Minibinder variants against a SAM-dependent methyltransferase

The surface covered by this 65-residue minibinder, on a SAM-dependent methyltransferase from Pseudomonadota, consisted mainly of two loops and their adjoining helices. It offered hydrophobic side chains and exposed backbone, flanked by a lysine and an arginine.

Target sequence: MRQANTPHSHKLVQSEGELIGLRDRSHFVDCDVRQRMPFPDGTFDALWCVDSVIHIPDRLALLREWCRLLKPGGRFLYTDPTLVTGIVSKEEIMLRGTPGYFLYTPIGLNERLIAQAGLRLDMQADVTHSITELSERWQAAREKRSEALTAVEGDDAFERMQRFLTATHRVSVEGRLSRWVFVGVRP

Starting binder: MKYSIEEQFQKVQKIIKNFPQVTAPFSEDGKVIVFADEKIITKENIKELKELFKKEGLDVEIIIR

A model of the two together, with the target as the first chain:
């Protein structure tokens, strides 16, 4: 059974963060993070996964699969856009969430799971500014085109998206919901 | 209760970092809430969490969804 919305999940895998980039010396492969990947152990030199781990219920199993796929010395990078670093209300979560499966991450979980999967964490950094900047610019651009967008989307859908972007900006600028990058290696 | 909402949040975060089956905490009307994924949470996980919360003097609602 698919983890996200069925037909639209395939489109999202390529464009909206369910994509893992995998590389050996000569090849790049894009894969769906939700499935065990049909590659031998130790196939890849590098793996990156942008904003996609939040859709996977068993993150430890996912990271163990990454460890299997990477060569010894192979590197990984992933981002988690929903680390809860402050007080966030149930209402704010409802505005930010879409129907589907978003896992909001407690502090310390990623680091522990990386170690448990047999990976070594080399660097982690707060990149929340990317969400703060994007949500603000996106909200403003949509507001400038409000009549045209309302005609296509409808009043309710337009307003829900504007509230979502506004709430996303607010929680990120206030440090209550954060985006972090994690970079490391298979020893 | 013993703790402010902020203090409760910090203590709950420390406990649940060992439980990937539940979300980070949220607030509703001054009460701390965590959601648990019904597909992967077990009765033993719930019992263990409740005991850890009680040991710390926390009144946390676990909602299974």
């Amino acid at each position: 059974m698919r983890q996200a919305n069925t037909p639209h999940s395939h489109k999202l895998v390529q464009s909206e963060g369910e994509l893992i980039g995998l590389r050996d010396r000569s090849h790049f492969v894009d894969c769906d993070v939700r499935q065990r990947m049909p590659f031998p152990d130790g196939t890849f030199d590098a793996l990156w996964c942008v904003d996609s781990v939040i859709h996977i219920p068993d993150r430890l199993a996912l990271l163990r699969e990454w460890c299997r796929l990477l060569k010894p010395g192979g590197r990984f990078l992933y981002t988690d856009p929903t680390l809860v670093t402050g007080i966030v209300s149930k209402e704010e979560i409802m505005l930010r969430g879409t129907p589907g499966y978003f896992l909001y991450t407690p502090i310390g979980l990623n680091e522990r799971l990386i170690a448990q999967a047999g990976l070594r964490l080399d660097m982690q950094a707060d990149v929340t500014h990317s969400i703060t900047e994007l949500s603000e610019r996106w909200q403003a651009a949509r507001e400038k085109r409000s009549e045209a967008l309302t005609a296509v989307e409808g009043d309710d859908a337009f307003e829900r998206m504007q509230r979502f972007l506004t709430a996303t900006h607010r929680v990120s600028v206030e440090g209550r919901l954060s985006r972090w990058v994690f970079v490391g290696v298979r020893p | 209760m013993k703790y402010s909402i902020e203090e409760q949040f910090q203590k709950v975060q420390k406990i649940i970092k060992n439980f990937p089956q539940v979300t980070a905490p949220f607030s509703e009307d001054g009460k701390v809430i965590v959601f648990a994924d019904e597909k992967i949470i077990t009765k033993e996980n719930i019992k263990e969490l409740k005991e850890l919360f009680k040991k710390e003097g926390l009144d946390v609602e676990i909602i299974i969804r």

All structures and outcomes here were computed, and none was checked by experiment. Each design added substitutions to the current lead, the best binder up to that point, beginning with the starting sequence.

The first design, A24K, was far less likely to bind, by the model. In the binder's first strand, Ala24 had rested against target Val84 and Pro106 and shared a backbone hydrogen bond with Tyr104. The variant could not be placed reliably, perhaps because a long, charged side chain fitted poorly in that hydrophobic spot.

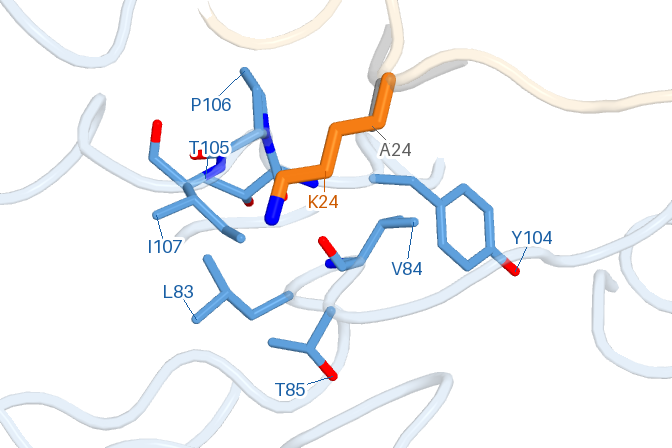
A24K laid onto the earlier pose, with the old side chain gray, the new one orange and target residues, including Val84, Tyr104 and Pro106, blue. Dashes in these pictures mark polar contacts in a single prediction; the text goes by what most predictions agree on, which may be fewer bonds.

F9N, in the first helix, was expected to reduce affinity. Binder Phe9 had covered target Gly86 and Ile87, and a small, polar asparagine probably could not replace that broad nonpolar face. No dependable pose emerged.

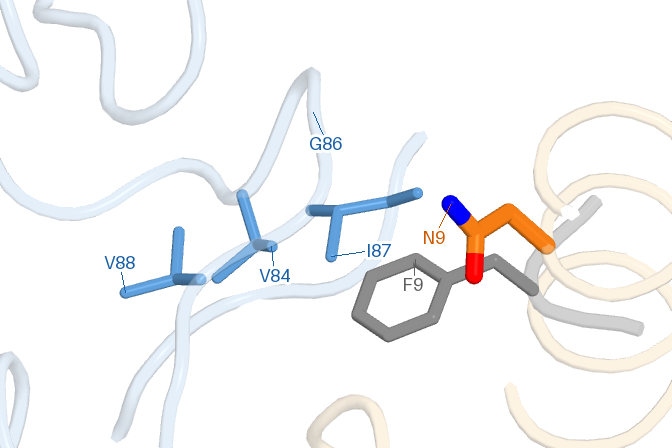
F9N overlaid on the earlier pose, beside target Val84, Gly86, Ile87 and Val88.

K17I/F26A/S27T was expected to enhance affinity and became the current lead. In the binder's helix, Lys17 had made a backbone hydrogen bond to target Arg112, whereas Ile17 lay against Gly108, Leu109 and Arg112. In the first strand, Phe26 had touched target Ile93 and Tyr104, while the smaller Ala26 met Val88 and Ser89. Binder Thr27 kept serine's backbone pairing with target Val88 and Lys90, adding contact with Ile87 and a hydrogen bond to the Val88 backbone.

Elsewhere, binder Phe9, Ile33 and Phe35 picked up target Val84, Lys90 and Ile93, respectively, and Ala24 lost target Pro106. Broader nonpolar packing may explain the gain, but no single substitution could be credited.

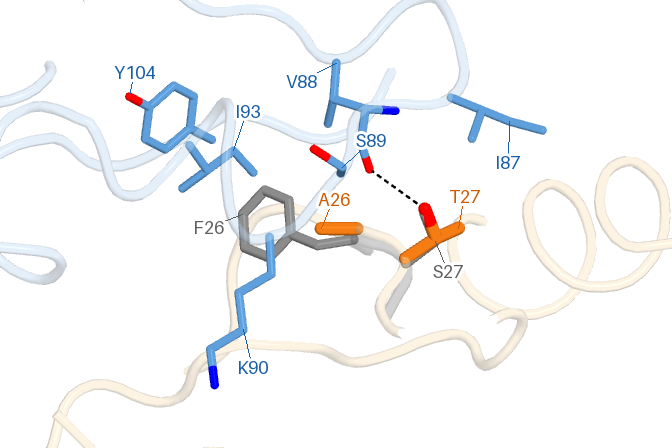
S27T and F26A with target Ile87, Val88, Ser89, Lys90, Ile93 and Tyr104.

With I33W, in the second strand, predicted affinity fell sharply. Binder Ile33 had leaned on target Lys90, which tryptophan only grazed. The bulky ring may have been hard to accommodate in this design, though that contact alone hardly explained so large a drop.

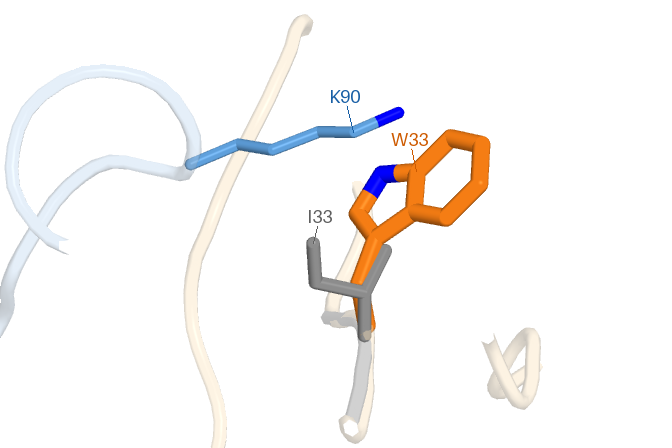
I33W beside target Lys90.

The model rated I16V/A26T/R65Q much less likely to bind and gave it no trustworthy pose. Binder Ile16 had contacted target Pro106, Ala26 had met Val88 and Ser89, and Arg65, in the third strand, had reached Pro99. A branched threonine might have crowded the target loop, but the three effects could not be separated.

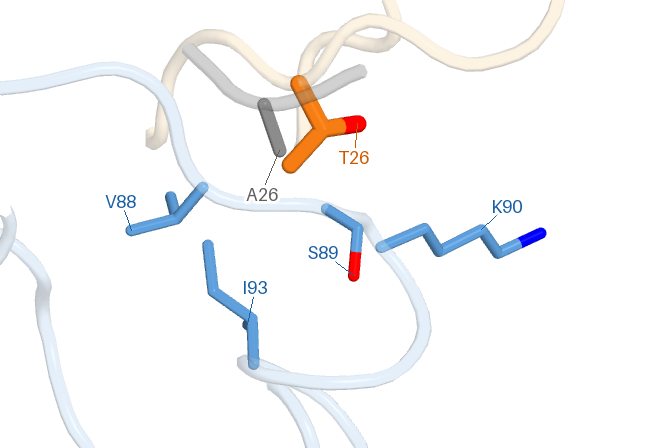
A26T superimposed on the earlier pose, with target Val88, Ser89, Lys90 and Ile93.

Q13V was expected to reduce affinity greatly. From the binder's helix, Gln13 had hydrogen-bonded to the backbone of target Val84 and Ile107 and touched Pro106. Valine has neither the reach nor the amide for those bonds, a plausible reason why the variant's placement was uncertain.

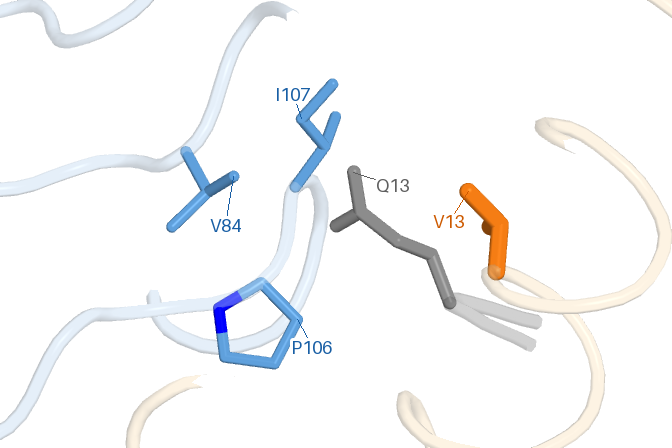
Q13V laid onto the earlier pose, near target Val84, Pro106 and Ile107.

I63E, in the third strand, made binding more likely, by the model, and was carried forward. Binder Ile63 had simply rested against target Lys90, while glutamate formed a salt bridge with it. The charge pairing apparently outweighed the loss of contacts from binder Phe9 to target Gly86 and from Thr27 to Ile87.

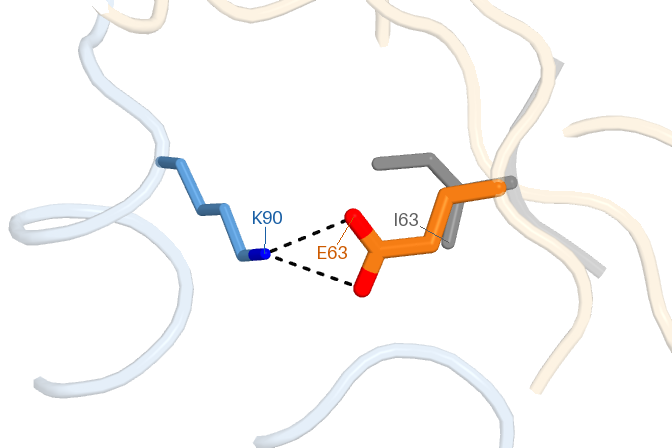
I63E beside target Lys90.

T23I, in the first strand, was expected to enhance affinity and joined the current lead. Binder Thr23 had hydrogen-bonded to the backbone of target Tyr104. Ile23 paired with that residue backbone to backbone and laid its side chain on target Leu103. Isoleucine suits both a strand and a leucine neighbor, which may account for the gain. Among other shifts, target Pro106 passed from binder Gln13 and Ile16 to Ile17, and binder Ala24 gave up its backbone bond with Tyr104.

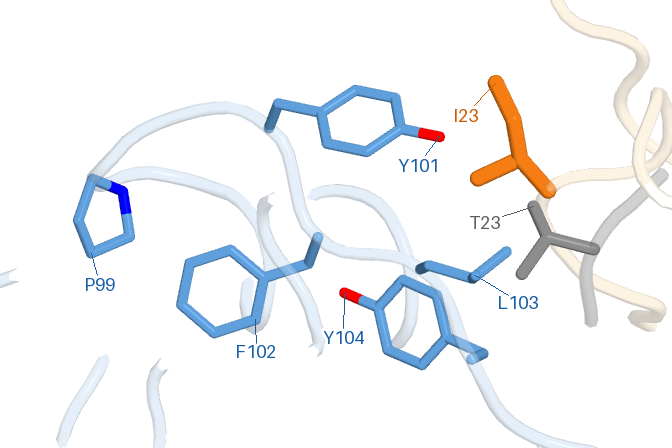
T23I with target Pro99, Tyr101, Phe102, Leu103 and Tyr104.

By the model, Q13Y/A24F/P25W was less likely to bind. Binder Gln13 and Pro25 had contacted target Val84, and Ala24 had sat against Ile93 and Tyr104. The variant took a different pose, with Tyr13 near target Glu16 and Leu19, Phe24 against Met37 and Trp66, and Trp25 on Trp48, among others. Three added aromatics may have been too bulky for the original site.

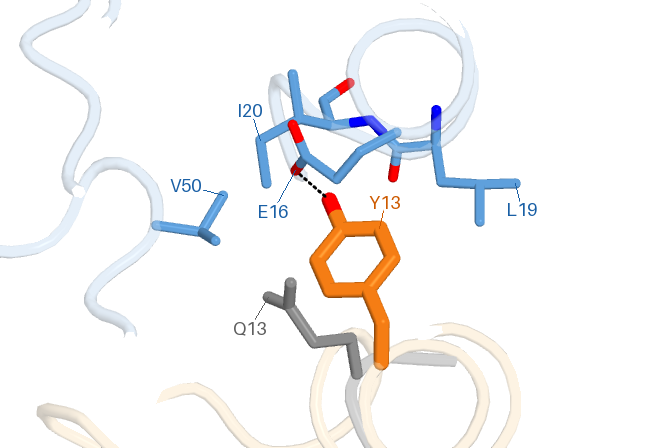
Q13Y with the old binder laid onto the new pose, near target Glu16, Leu19, Ile20 and Val50.

N18K lowered the expected affinity. Asn18, in the binder's helix, had hydrogen-bonded to target Arg112, but lysine found no lasting partner. It cannot accept that bond, and its positive charge was probably unwelcome beside arginine.

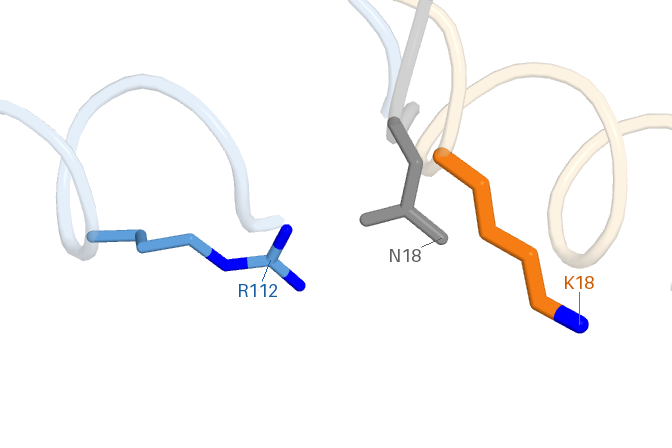
N18K beside target Arg112.

I33W, tried on a current lead that now included Glu63 and Ile23, left predicted affinity about the same and was not kept. Tryptophan again made only glancing contact with target Lys90, while binder Pro20 and Asp37 gained contacts with target Tyr101. The Glu63 salt bridge may have made packing at position 33 less important, although this was not isolated.

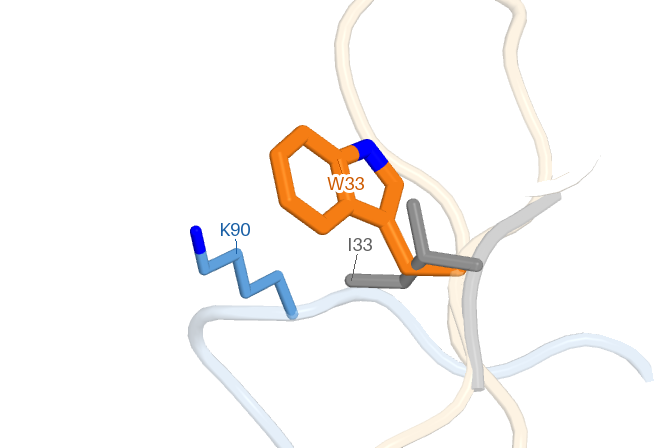
I33W with target Lys90.

P25V was about as likely to bind as the current lead, by the model, and was set aside. In the binder's first strand, proline had lain on target Val84, whereas valine just brushed Val88. New packing on target Pro106, Pro99 and Ile93 may have offset the loss of binder Gln13's hydrogen bond to Val84 and Ile33's contact with Lys90.

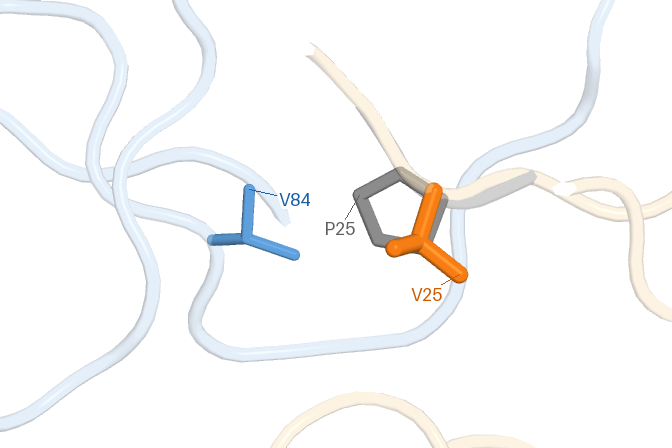
P25V beside target Val84.

Q13I/P25V/E63D was expected to reduce affinity. Binder Ile13 touched target Pro106 but could not make glutamine's hydrogen bond, and Val25 kept proline's contact with target Val84. Binder Asp63, one carbon shorter than glutamate, scarcely reached target Lys90. Since P25V alone had been neutral, the other two substitutions were the likelier causes.

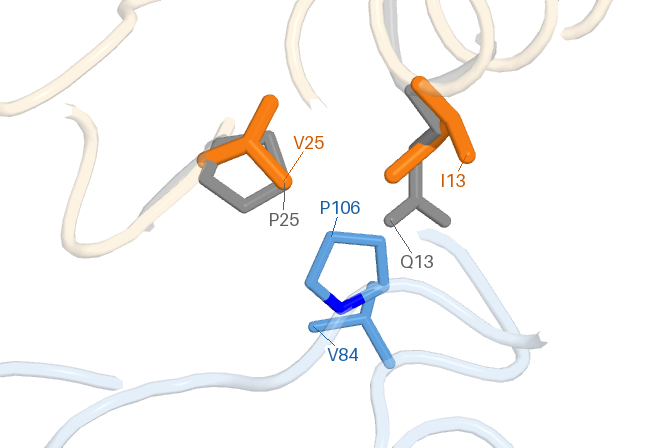
Q13I and P25V with target Val84 and Pro106.

R65M made little difference to expected affinity and was not adopted. Binder Arg65 had touched target Met94 while sitting near the positive charge of Lys90, and methionine met target Pro99 instead. Removing the apparent repulsion brought no clear benefit, perhaps because a terminal residue can move aside easily.

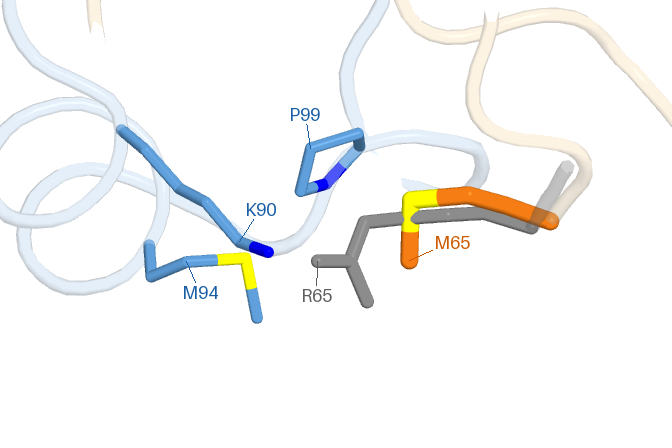
R65M with target Lys90, Met94 and Pro99.

E6K, in the first helix, left the modelled likelihood of binding essentially unchanged, and the current lead stood. Both side chains lay against target Ile87, suggesting that their carbon stems mattered more there than their charges.

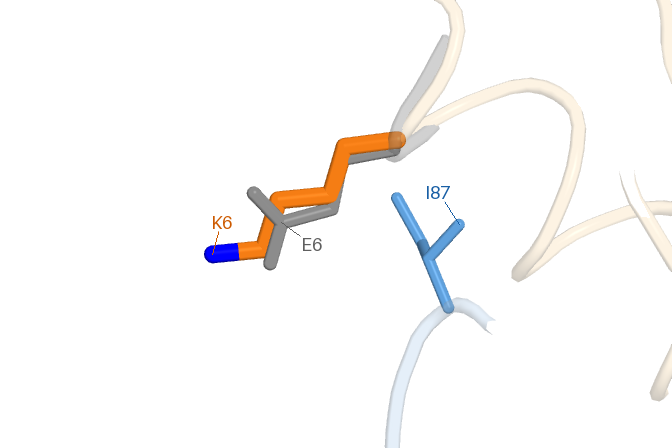
E6K beside target Ile87.

The best design overall carried K17I/T23I/F26A/S27T/I63E. By the model it was far more likely to bind than the start, and its interface was predicted with confidence.

Final binder: MKYSIEEQFQKVQKIIINFPQVIAPATEDGKVIVFADEKIITKENIKELKELFKKEGLDVEIEIR

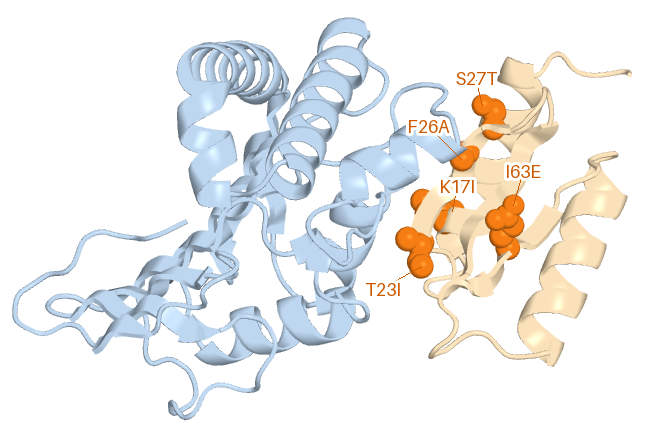
The final complex, with the target pale blue, the binder pale orange and side chains that differ from the start as orange spheres.

The predictions favored a binder whose first strand paired with the backbone of both target loops: Ile23 with target Tyr104, its hydrophobic side chain on Leu103, and Thr27 with target Val88 and Lys90. Between them, alanine suited binder positions 24 and 26. Along the binder's helix, they favored a large hydrophobe at 9, glutamine at 13 near target Val84, an aliphatic residue at 17 and a hydrogen-bond acceptor at 18 facing target Arg112. Support for Ile17, Ala26 and Thr27 came only as a group. Target Lys90 was best served by a glutamate at binder position 63, with nonpolar packing from 33 and 35.

Binder positions 6, 25 and 65 tolerated the single substitutions tried, while tryptophan at 33 was neutral at best. The predictions argued against lysine at 18 or 24, asparagine at 9 and valine at 13 and, less directly, against shortening the acid at 63 or loading positions 13, 24 and 25 with aromatics.